# Substitutions in a minibinder against a DUF4254 protein

The target is a DUF4254 domain-containing protein from Cytophagia.

Target sequence: MEITDVPENETDERILHTLELIRRWHNVLAMHQNAPEPSELAIAQYTDLITELTAKLAELIEARYGLTLELKPAKPKQTA

Starting binder: SEEEEIEILLAILEVVLNVIEELVTNPEAREELKEAGEKGEAVEYYIEIRGKPKKVTIYMTPDGTLKIEVN

All structures and effects described here come from computation, and none has been measured experimentally.

## Design 1: E14L + L23F

E14L + L23F is predicted to strengthen binding and becomes the best design so far. The starting binder has no reliable placement on the target. Now its first helix rests L14 against target H26 and F23 against target Y65 and L67. An aromatic ring plausibly suits that nonpolar pair, although this design cannot apportion credit between the substitutions.

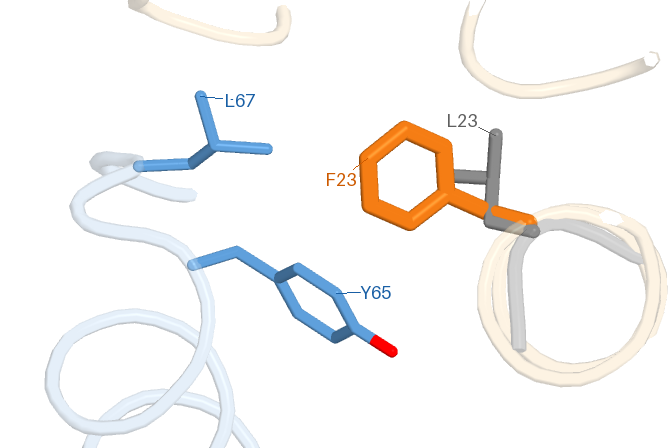
Binder L23F beside target Y65 and L67, with the old side chain gray, the new one orange and target residues blue. Here and below, any dashes link polar atoms that lie close in one sampled model; only those that persist from model to model count as bonds in the text.

## Design 2: N18D

N18D leaves predicted binding about the same and is not kept. The binder's hydrogen bond to target R23 becomes a salt bridge. The added attraction may be offset by the cost of removing water from a charged group.

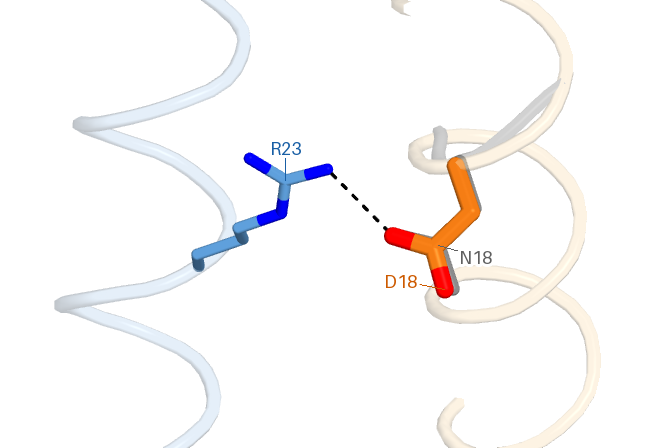
Binder N18D beside target R23.

## Design 3: I68L

I68L is predicted to be harmless but brings no gain and is set aside. On the binder's third strand, isoleucine packs against target L71, whereas leucine only grazes target E70, L71 and K72. Binder T65 also loses contact with target E70. The strand apparently tolerates somewhat looser packing.

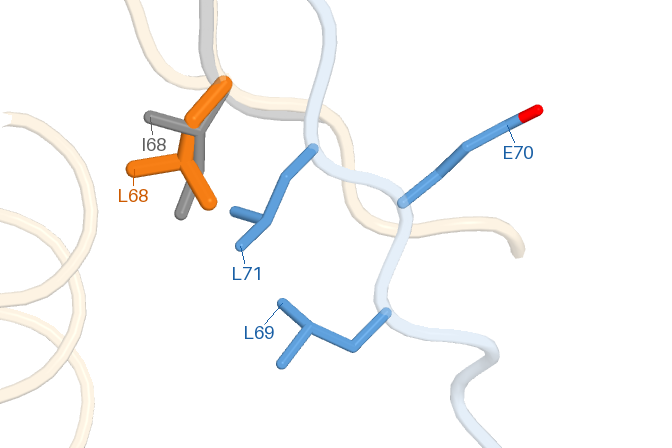
Binder I68L with target L69, E70 and L71.

## Design 4: E4K + L9M + L14D

With E4K + L9M + L14D, the modelled interface is about as good as before, and none is retained. Binder position 4 makes no lasting contact either way. L9 lies against target P73, while M9 merely brushes target L29 and T47. D14 keeps little of leucine's contact with target H26, and binder T65 leaves target E70. This suggests that leucine is not essential at position 14.

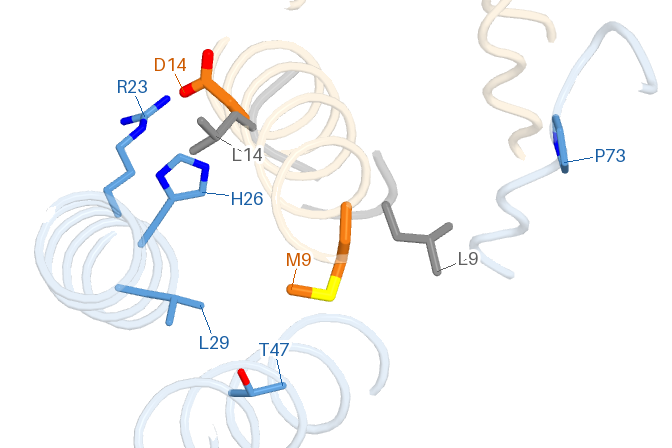
Binder L9M and L14D with target R23, H26, L29, T47 and P73.

## Design 5: K67S

K67S gives a large predicted gain and is carried forward. On the third strand, lysine only skims target E70, and serine only skims target E70 and K72. The larger changes lie elsewhere: binder L10, L66 and E69 gain packing against target A30, L67 and K72, respectively, while binder L13, I20 and T65 lose it against target I22, I61 and T68. Removing a long, positive side chain near target K72 may let the strand settle better, but serine's own contacts do not explain the gain.

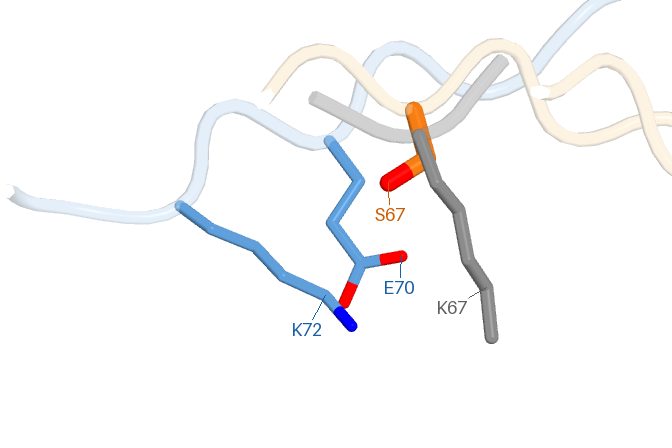
Binder K67S beside target E70 and K72.

## Design 6: P62K

P62K is predicted to weaken binding and is dropped. Neither residue in this binder loop steadily touches the target. Binder L66 loses target L67, although binder L14 gains target R23 and binder I20 gains target I61. Proline's rigidity may help position the strand that follows it.

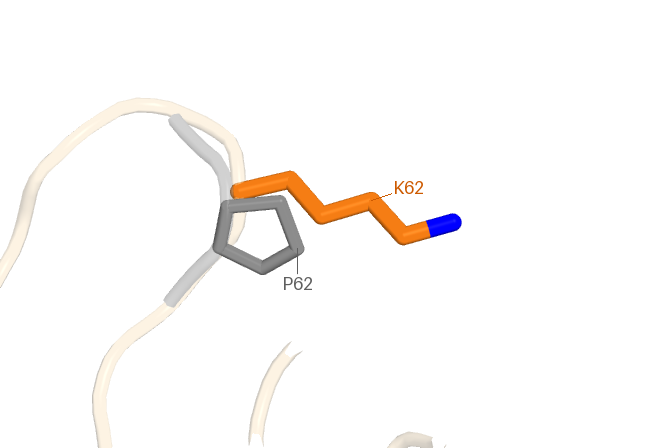
Binder P62K, with no target residue near enough to be drawn.

## Design 7: I20L + L66I + S67T

The modelled interface deteriorates sharply with I20L + L66I + S67T, so design 5 remains the best design so far. Binder position 20 still meets target L19, L57 and L69. Position 66 keeps its packing against target L67 and L69 and its backbone hydrogen bonds to target T68 and E70, while T67 now leans on target K72.

Elsewhere, binder L10, E21 and E69 lose target A30, L19 and K72, respectively, as other contacts form. Altered side-chain branching may shift the fit, but no single substitution can be blamed.

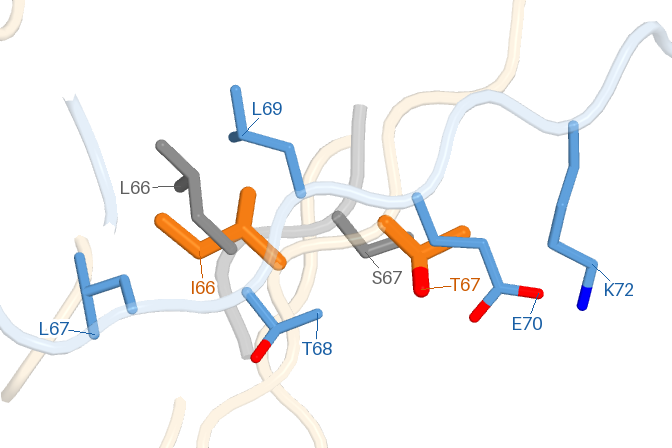
Binder L66I and S67T with target L67, T68, L69, E70 and K72.

## Design 8: E2K + L10K + V16K

E2K + L10K + V16K is predicted to strengthen binding greatly, and all three are kept. Binder L10 lies against target H26, L29 and A30, with a backbone hydrogen bond to H26. K10 instead lies along target H26, N27 and A30 and hydrogen-bonds to N27. K16 preserves valine's contact with target L71 and adds a hydrogen bond to the backbone of target K72. Lysine seems to suit both sites because its hydrocarbon stem can pack while its amino group reaches a polar partner.

Binder position 2 stays out of steady contact. Binder I6 gains target A30, binder E7 hydrogen-bonds to target N34, and binder L14 moves from target H26 to R23.

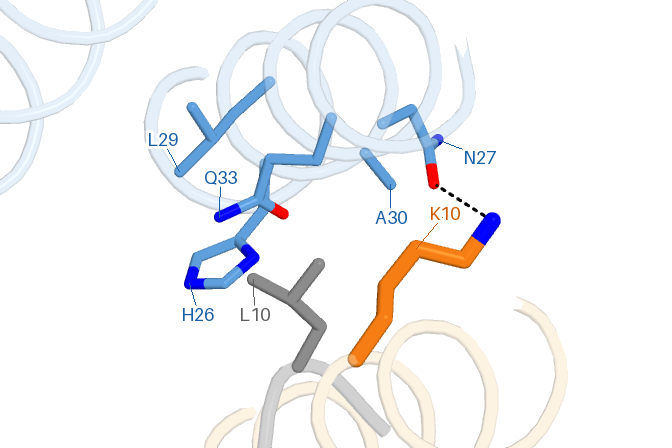
Binder L10K with target H26, N27, L29, A30 and Q33.

## Design 9: I6V

I6V makes no appreciable difference to predicted binding and is not adopted. Valine reaches target A30, Q33 and N34 just as isoleucine does, and binder I20 picks up target L71. Isoleucine's extra carbon appears dispensable.

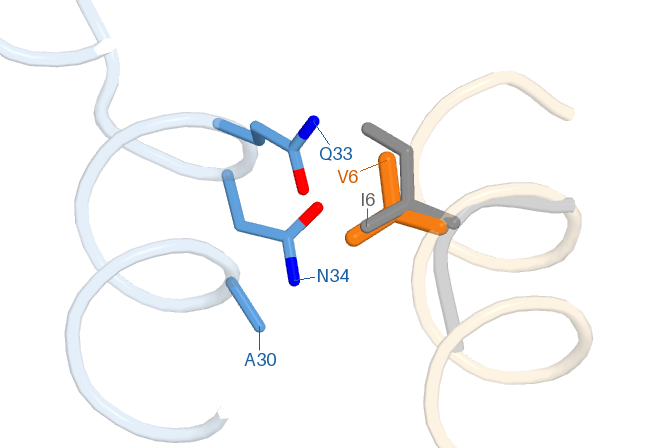
Binder I6V with target A30, Q33 and N34.

## Design 10: F23M

F23M causes a large predicted loss, so phenylalanine stays. The ring packs against target Y65 and L67, whereas methionine hardly reaches L67. Since both side chains are nonpolar, this lone substitution suggests that the site needs a broad, rigid surface as well as hydrophobicity.

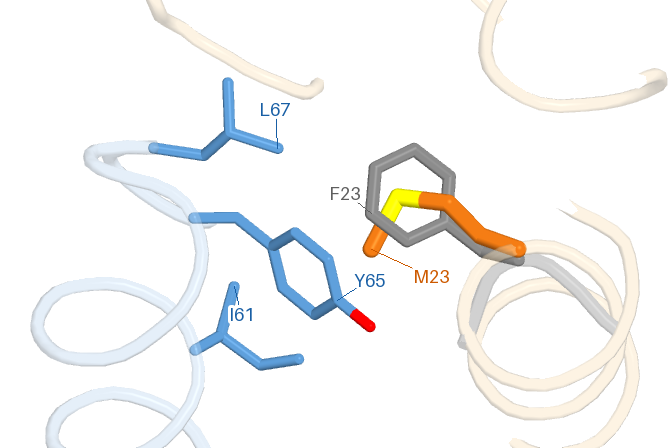
Binder F23M with target I61, Y65 and L67.

## Design 11: L13N + V70K

L13N + V70K is predicted to be very harmful and is discarded. Beforehand, binder L13 rests on target H26 and binder V70 grazes target A74. Afterwards, the binder cannot be placed reliably. Both substitutions make a nonpolar position polar, and either might disturb the interface or the binder's own fold.

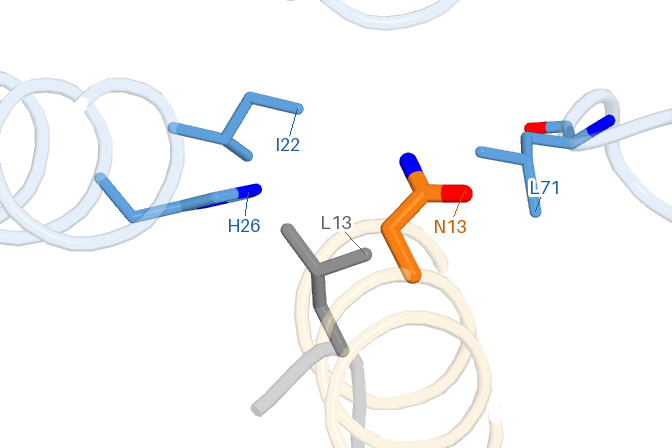
Binder L13N with target I22, H26 and L71.

## Design 12: E7A + L14M + N71D

Predicted binding holds level with E7A + L14M + N71D, leaving design 8 the best design so far. A7 gives up glutamate's hydrogen bond to target N34, while M14 keeps leucine's contact with target R23 and adds H26. Binder position 71 has no steady partner either way. The changes may be minor, or they may cancel.

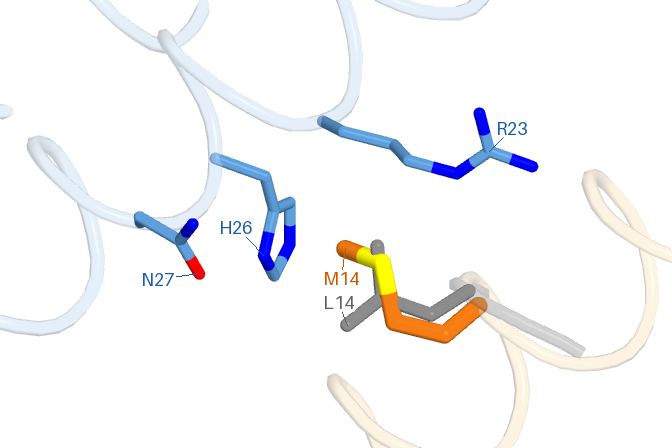
Binder L14M with target R23, H26 and N27.

## Design 13: K10L

The reversion K10L is predicted to weaken binding, and lysine is retained. Leucine keeps only target H26, losing the packing against target N27 and A30 and the hydrogen bond to N27. This isolates K10 as a contributor to the predicted gain of design 8.

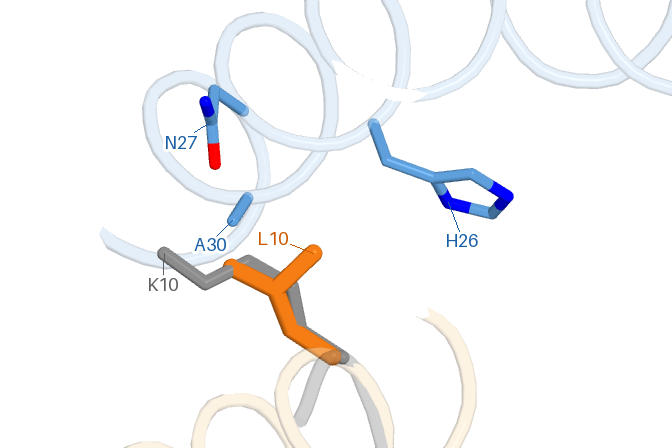
Binder K10L with target H26, N27 and A30.

## Design 14: L13A + I49V + Y59K

With L13A + I49V + Y59K the modelled interface improves, giving a new best design so far. A13 touches target H26 as leucine does, and binder N71 gains packing against target K75. Positions 49 and 59, on the binder's first and second strands, have no lasting target contact before or after. Position 13 evidently need not be bulky, but the contacts do not reveal which substitution helps.

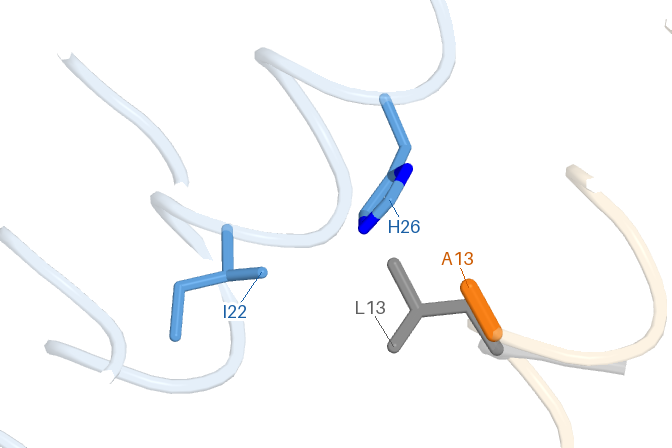
Binder L13A beside target I22 and H26.

## Design 15: E3S + L17I + I20V

E3S + L17I + I20V is predicted to be neutral and is not carried forward. S3 replaces packing against target N34 with a hydrogen bond, and I17 retains target L19, I22 and R23. V20 keeps target L19 but trades L69 for L57. Binder I12 gains target A74, while binder L66 loses target L67. The nonpolar patch seems to accommodate these similar side chains.

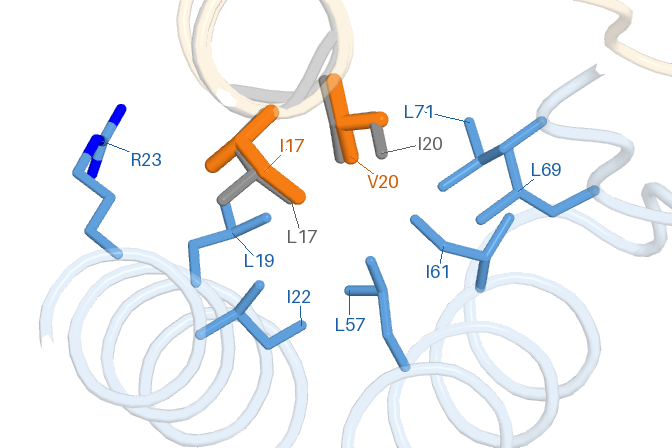
Binder L17I and I20V with target L19, I22, R23, L57, I61, L69 and L71.

## Design 16: I6V + E7M + N18D

I6V + E7M + N18D yields neither a predicted gain nor a loss and is not kept. V6 preserves the contacts with target A30, Q33 and N34. M7 loses the hydrogen bond to target N34 and only brushes that region, while D18 again turns a hydrogen bond with target R23 into a salt bridge. Binder K10 gains packing against target N27, but binder K52 approaches the like charge of target K77. Small opposing effects may balance.

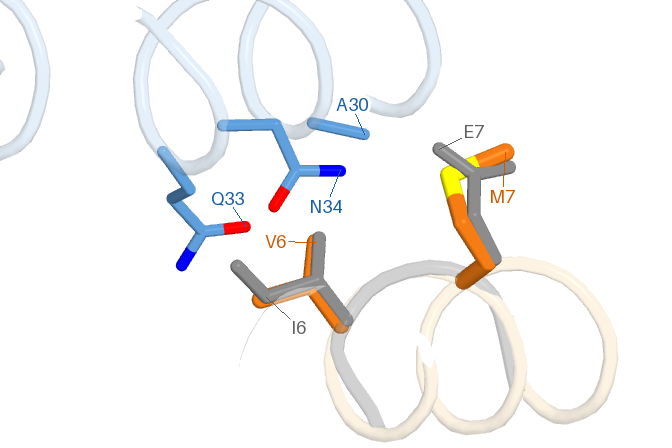
Binder I6V and E7M with target A30, Q33 and N34.

## The best design overall

Design 14 is the best overall, with a confidently modelled interface and a large predicted gain over the start. It carries E2K + L10K + L13A + E14L + V16K + L23F + I49V + Y59K + K67S.

Final binder: SKEEEIEILKAIALVKLNVIEEFVTNPEAREELKEAGEKGEAVEYYIEVRGKPKKVTIKMTPDGTLSIEVN

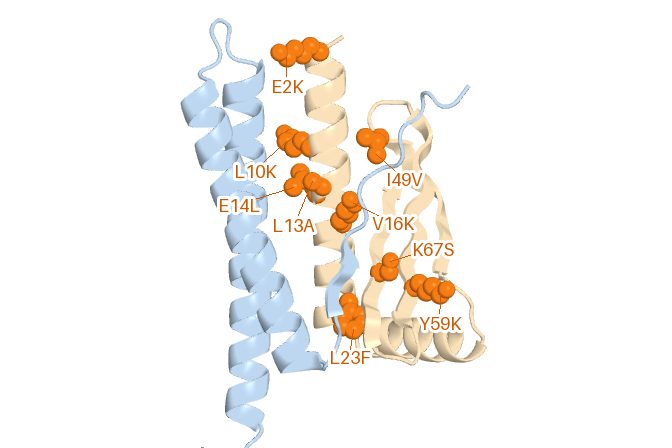
The final complex, with the target pale blue, the binder pale orange and side chains that differ from the start as orange spheres.

## What this target wants from a binder

The predictions favor a binder that engages the target mainly through one helix and one strand. On the helix, they favor an aromatic F23 against target Y65 and L67, and aliphatic residues at positions 17 and 20 around target L19. Lysine is preferred at position 10, where it hydrogen-bonds to target N27. Binder K16, reaching the backbone of target K72, and a small A13, against target H26, both accompany predicted gains, though neither is tested alone. Binder N18 and E21 supply polar partners for target R23, while positions 3, 6, 7 and 14 accept some variation.

On the strand, binder G64, L66 and I68 pair with the backbone of target T68, E70 and K72, and the two aliphatic side chains cover target L67, L69 and L71. Serine is strongly favored over lysine at binder position 67, and proline is preferred at 62.

The predictions argue against methionine at binder position 23, leucine at 10 and lysine at 62, and against the combinations L13N + V70K and I20L + L66I + S67T.